A glutamine at the end of a helix sits at the heart of this binding site, with a patch of leucines nearby. It belongs to a GIY-YIG domain-containing protein from Sphingomonadales, the target for a ranked series of nanobody variants. All structures and outcomes here come from computation, not from measurement.

Target sequence: MTGGHVYIMANRYRGTIYIGVTAHLPARIFQHRTGNGSDFCKRYGLNRLVYAEPHNDIRDAIAREKAMKKWNRAWKFRLIEEQNPDWIDLFDALND

Starting nanobody: QVQLQESGGGLVQAGGSLRLSCAASERIFRFNKLGWYRQAPGKEREFVATIVFGIIRKYADSVKGRFTISRDNAKNTVYLQMNSLKPEDTAVYYCAAGRVGAPARSDYWGQGTQVTVSS

Here is the predicted structure of the unmutated complex.
């Protein structure tokens, strides 16, 4: 059983967001931040990790990501703000 | 309604081991920082260990090499494995869930479990 994370990238407080899923969270976020991730994140400058949640099975993470992509903007923001009300960049916490 | 519940405390002789468990609700278990704190009588609550994003483990200097934090995502449970216990480890141990960048006092807390290490 391979684990994974659902995560959200952003450019600014309540700005443009990108929802993704990965088995390798630190590496994938680094890719986005250096312009080697998704074209969408590169195009809109989505360099800030604002949310992540772990899953034991990546298939559950994929299903969760698909469901979250269908949510309206307010529900996505509520999810982020429950744990990160100021939308601070969480990337440095991955490198400790 | 209980969102965090510790268990596994008890009386143990110095040099012994205990494993603490913290059962969390599904919502609380998704918080990005889960951890353990402890409070001895007459002292302030102190940091013991955290696991951040389910990946990064941090420990107080006093417990490094003796304590290990882990999690079981299937059971929404965080563990603290405590080895080579000393009398100074005697305290109430609290499970906590919180947010990176926020002060610890804003975290969600369990009721605590007593650990007593006899000499």
């Amino acid at each position: 059983m391979t684990g994974g994370h659902v995560y959200i990238m952003a450019n600014r407080y309540r700005g443009t967001i990108y929802i993704g899923v990965t088995a390798h969270l630190p590496a994938r976020i680094f890719q986005h931040r250096t312009g080697n991730g998704s074209d969408f994140c590169k195009r809109y400058g989505l360099n800030r990790l604002v949310y992540a949640e772990p899953h034991n099975d990546i298939r559950d993470a994929i299903a969760r990501e698909k469901a979250m992509k269908k949510w309206n903007r307010a529900w996505k923001f509520r999810l982020i703000e429950e744990q990160n009300p100021d939308w601070i960049d969480l990337f440095d916490a991955l490198n400790d | 309604q209980v969102q965090l519940q510790e268990s596994g405390g008890g009386l143990v002789q110095a040099g012994g081991s205990l494993r603490l468990s913290c059962a969390a609700s599904e919502r609380i278990f998704r918080f990005n920082k889960l951890g353990w704190y402890r409070q001895a009588p007459g002292k302030e609550r102190e940091f013991v260990a955290t696991i951040v994003f389910g990946i990064i483990r941090k420990y107080a200097d006093s417990v490094k090499g003796r304590f290990t934090i882990s999690r079981d995502n299937a059971k929404n449970t965080v563990y603290l494995q405590m080895n080579s216990l000393k009398p100074e480890d005697t305290a109430v141990y609290y499970c906590a869930a919180g947010r990176v960048g926020a002060p610890a006092r804003s975290d969600y807390w369990g009721q605590g479990t007593q650990v007593t290490v006899s000499s």

Numbering runs sequentially along each chain, without an antibody scheme. That glutamine is the target's Q83, met at the start by the nanobody's R30, F31 and N32 in CDR1 and R99 in CDR3. The binder's F53, I56 and V100 cover the patch around target L90 and L94. Each mutant is made from the parent sequence, meaning the best nanobody so far.

## Mutant 1: a change in each loop

F31→N + I56→V + R99→H gives a poorer predicted binder. In the parent sequence, F31 and R99 rest against target Q83, and I56 in CDR2 against target L94. The mutant has no reliable modelled position on the target, and the blame cannot be divided among its changes.

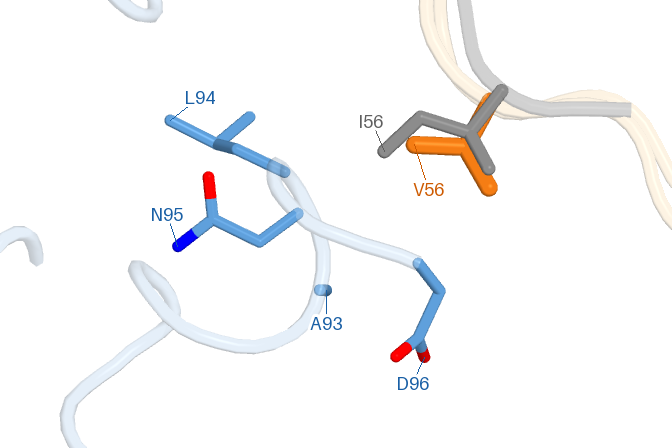
I56→V is overlaid on the parent's pose, with the old side chain gray, the new one orange, and target A93, L94 and D96 blue. In every panel, a dashed line is a polar contact in that particular model; some don't hold up in repeat predictions, and the text doesn't count them.

## Mutant 2: around the glutamine

With R30→T + N32→I + R99→D, the modelled interaction gets weaker. The original residues all touch target Q83, R30 and N32 through backbone hydrogen bonds. No convincing complex emerges, so it is unclear whether altered contacts or the shift toward negative charge matters more.

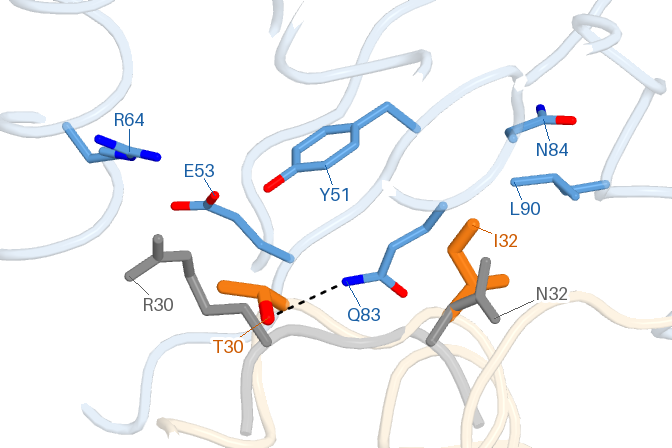
R30→T and N32→I are shown with target E53, R64, Q83 and L90.

## Mutant 3: position 31 alone

F31→N by itself makes a poorer predicted binder. A small polar amide replaces the ring that lies against target Q83, and the binding pose becomes uncertain. The ring may supply useful packing or help shape CDR1.

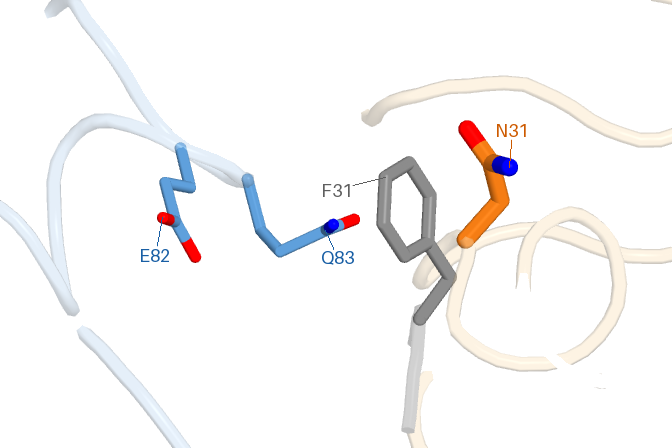
F31→N appears beside target E82 and Q83.

## Mutant 4: serine at 30

R30→S weakens the modelled interaction. R30 sits near the target's R64, so removing a positive charge might look helpful, and serine could in principle keep the backbone hydrogen bond to target Q83. Yet the mutant cannot be placed with confidence, suggesting that the arginine contributes more than the repulsion costs.

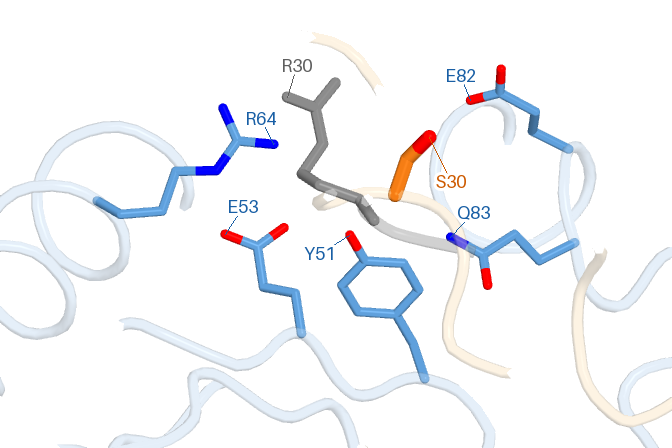
R30→S is overlaid on the parent's pose near target E53, R64 and Q83.

## Mutant 5: glycine at 99

R99→G produces a better predicted binder and is carried forward. Glycine only grazes target Q83, where arginine lay against it, but the binder's R30 gains a salt bridge to target E53. The benefit may therefore be indirect, coming from a small shift in how the nanobody sits.

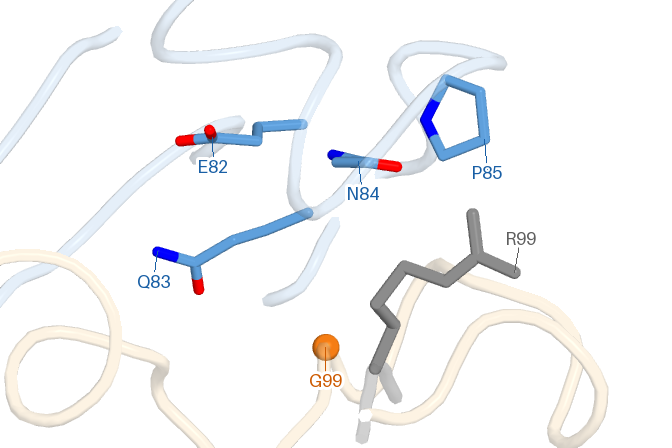
R99→G is shown with target E82, Q83, N84 and P85.

## Mutant 6: leucine at 53

The modelled interaction weakens with F53→L. In the current parent sequence, this CDR2 ring touches target A52, A93 and L94. Leucine keeps the backbone hydrogen bond to target H5 and the contact with L94, but loses the alanines. The binder's I55 newly reaches target L25, apparently without making up the difference.

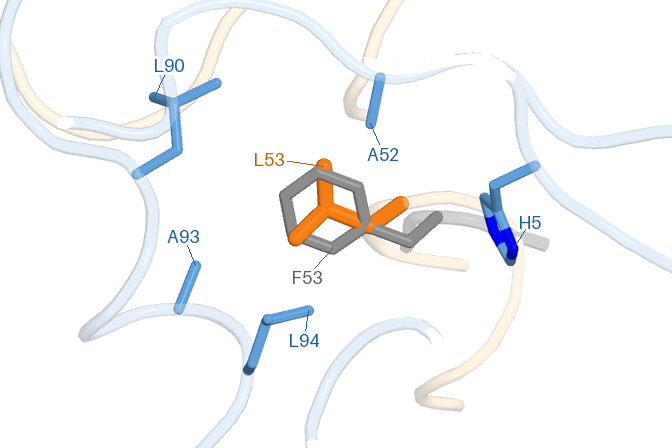
F53→L is shown among target H5, A52, A93 and L94.

## Mutant 7: nonpolar changes in CDR1

F31→L + N32→L + L34→M is a far poorer predicted binder. Beforehand, F31 lies against target E82 and Q83, N32 hydrogen-bonds to Q83, and L34 has no lasting target contact. Afterward there is no dependable pose. Losing the polar side chain at 32 is a plausible cause, though this combination cannot isolate it.

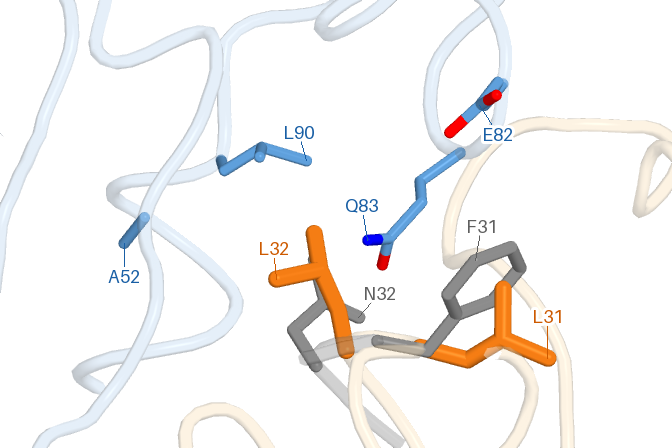
N32→L and F31→L appear with target A52, E82, Q83 and L90.

## Mutant 8: CDR2 and CDR3 together

With F53→L + R57→T + G99→R, the modelled interaction gets stronger, and all three changes enter the parent sequence. L53 now touches target L90 and L94, the restored R99 lies along target Q83 and P85, and position 57 makes no stable contact before or after. The binder's I55 reaches target L25, while its N32 loses a backbone hydrogen bond to Q83. In the framework, R71 meets target P54 and D72 hydrogen-bonds to target N56.

Leucine at 53 and arginine at 99 each fare worse in the earlier single comparisons, so context seems to matter. T57 may help indirectly, but its contacts do not show how.

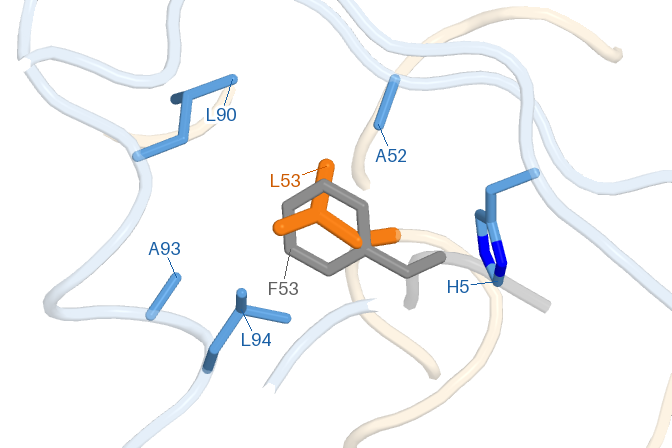
F53→L is shown with target H5, L90 and L94.

## Mutant 9: positions 31, 55 and 58

F31→L + I55→V + K58→Y yields a much poorer predicted binder. L31 still touches target Q83. The shorter V55 keeps target H5 but loses L25 and P26, and Y58 rests on target D96 without lysine's salt bridge. The binder's R27 and R71 also lose their packing on target E82 and P54, respectively. Reduced nonpolar contact and the missing charge pair could both contribute.

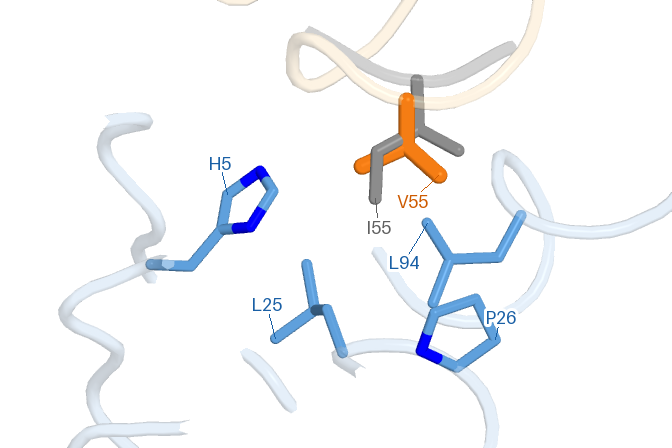
I55→V is shown near target H5, L25 and P26.

## Mutant 10: glycine at 104

A104→G makes the modelled interaction far weaker. Neither residue holds a contact with the target, so the local picture offers no explanation. Glycine may loosen CDR3 and shift the nanobody, which would fit framework R71 and N73 losing contact with target P54 and H55, respectively.

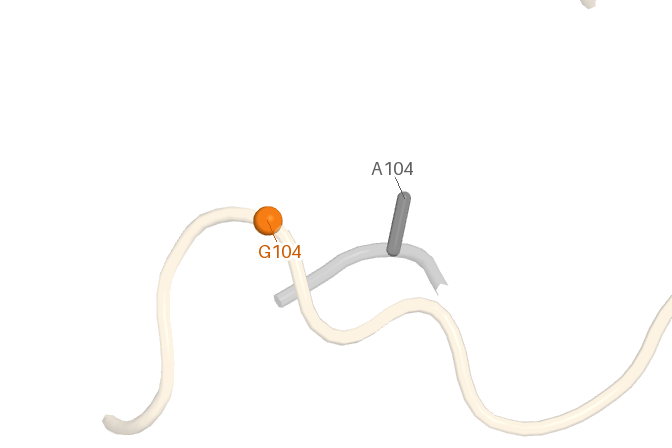
A104→G is shown with no target residue close enough to draw.

## Mutant 11: leucine at 55

I55→L is a better predicted binder and becomes the parent sequence. Both isomers touch target H5, L25 and P26, and the only added contact is the binder's N32 settling against target Q83. Leucine branches farther from the backbone, which may let the same nonpolar volume fit more comfortably.

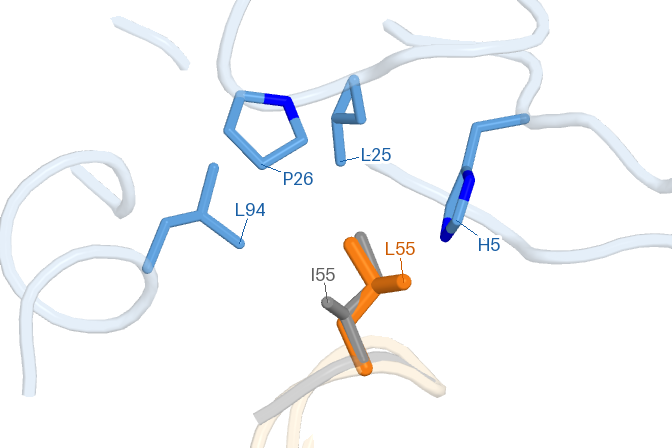
I55→L appears beside target H5, L25 and P26.

## Mutant 12: a ring at 55

After L55→F, the modelled interaction is much weaker. The ring keeps target H5 and P26 but misses L25, and the binder's N32 loses its hydrogen bond to the backbone of target Q83. This spot seems to suit a branched aliphatic chain better than a large flat ring.

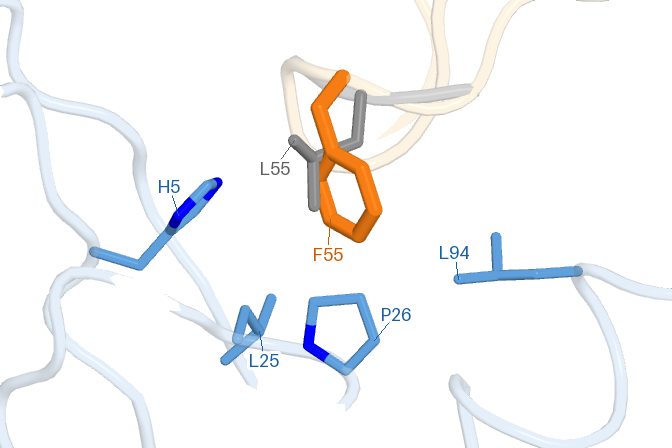
L55→F is shown with target H5, L25, P26 and L94.

## Mutant 13: tyrosine at 32

N32→Y gives a far poorer predicted binder. Asparagine nestles against target Q83 and hydrogen-bonds to both its backbone and its side chain. Tyrosine is probably too bulky to reproduce that geometry, and the mutant finds no trustworthy pose.

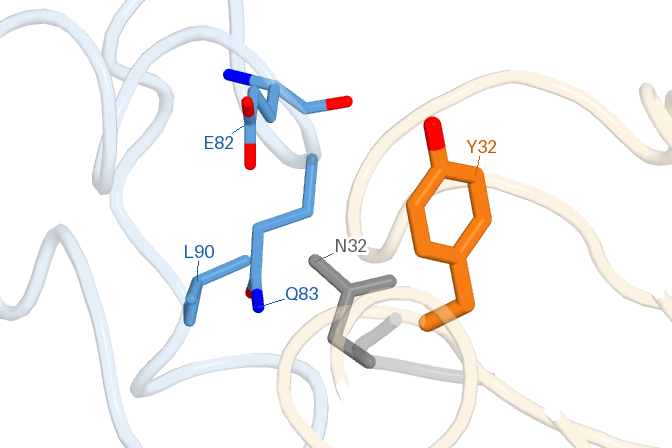
N32→Y is overlaid on the parent's pose beside target E82, Q83 and L90.

## Mutant 14: histidine at 53

L53→H sharply weakens the modelled interaction. Leucine lies against target L90 and L94, whereas the histidine mutant has no well-defined placement. Burying a polar ring among leucines would probably cost it contact with water while offering little in return.

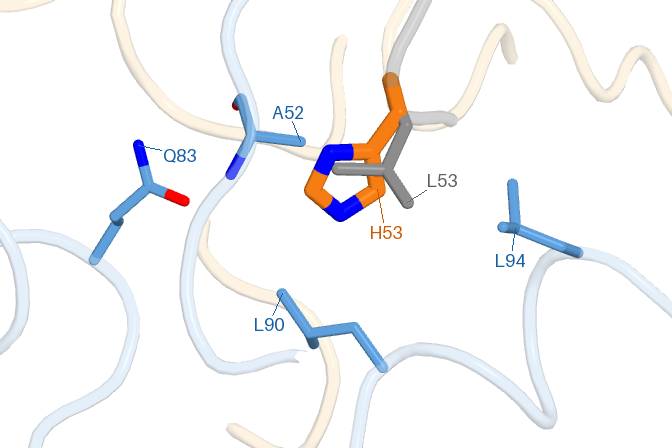
L53→H is overlaid on the parent's pose near target A52, L90 and L94.

## Mutant 15: asparagine at 100

V100→N results in a much poorer predicted binder. Valine covers target L90 and A93. Asparagine instead touches and hydrogen-bonds to target N84, and pairs its backbone with that of target Q83. Meanwhile, the binder's N32 and R99 lose hydrogen bonds to the target backbone, although N32 gains one through its own backbone. The new polar contacts seem a poor trade for the nonpolar packing.

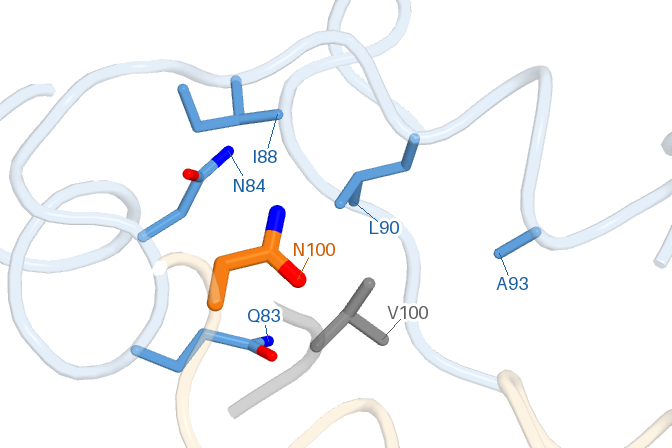
V100→N is shown among target Q83, N84, L90 and A93.

## Mutant 16: leucine at 32

The modelled interaction gets far weaker with N32→L. Leucine touches target Q83 and L90 and makes a backbone hydrogen bond to Q83, but its side chain cannot form asparagine's hydrogen bonds. CDR3 gains contacts, while the framework loses some with target P54 and N56. Since leucine is close to asparagine in size, polarity appears to matter here as well as fit.

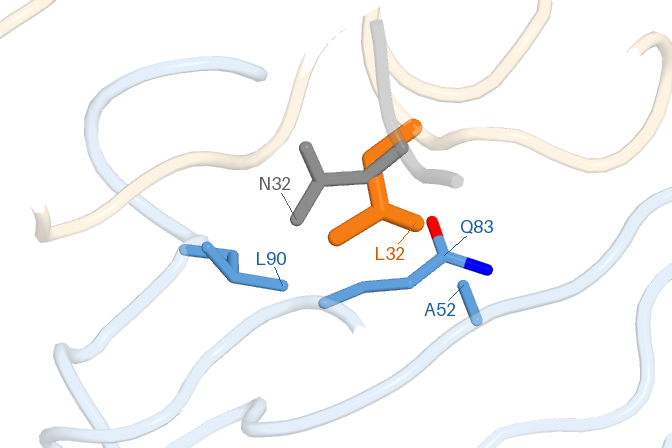
N32→L appears with target A52, Q83 and L90.

## What this target wants

The best design is mutant 11, a far better predicted binder than the start, from which it differs by F53→L + I55→L + R57→T.

Final nanobody: QVQLQESGGGLVQAGGSLRLSCAASERIFRFNKLGWYRQAPGKEREFVATIVLGLITKYADSVKGRFTISRDNAKNTVYLQMNSLKPEDTAVYYCAAGRVGAPARSDYWGQGTQVTVSS

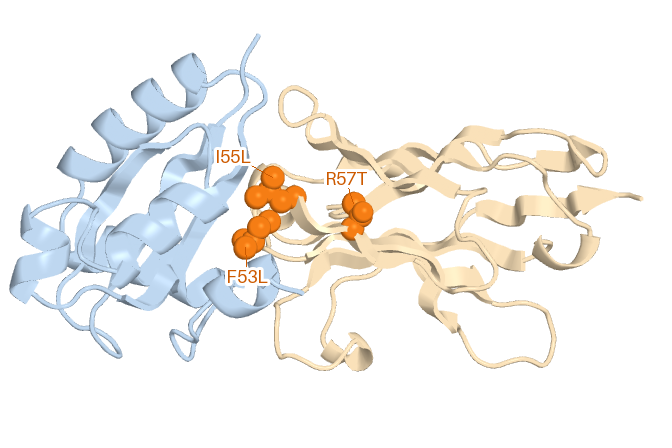
The whole complex shows the target in pale blue and the binder in pale orange, with the changed side chains L53, L55 and T57 as orange spheres.

The predictions favor a compact polar partner for target Q83, namely N32, supported by R30 and R99. They also favor aliphatic side chains on the nonpolar surfaces: L53, I56 and V100 over target L90, A93 and L94, and L55 against target H5, L25 and P26. Leucine at 53 comes out ahead only in company with T57 and R99.

Around this core, the binder's R27, R30 and K58 form modelled salt bridges with target E82, E53 and D96, respectively. Framework residues R71, D72 and N73 extend the interface along target P54 to N56.

The predictions argue against tyrosine or leucine at 32, polar residues at 53 or 100, and phenylalanine at 55. They also favor keeping R30, F31 and A104 over the smaller replacements tried, even though A104 makes no steady contact with the target.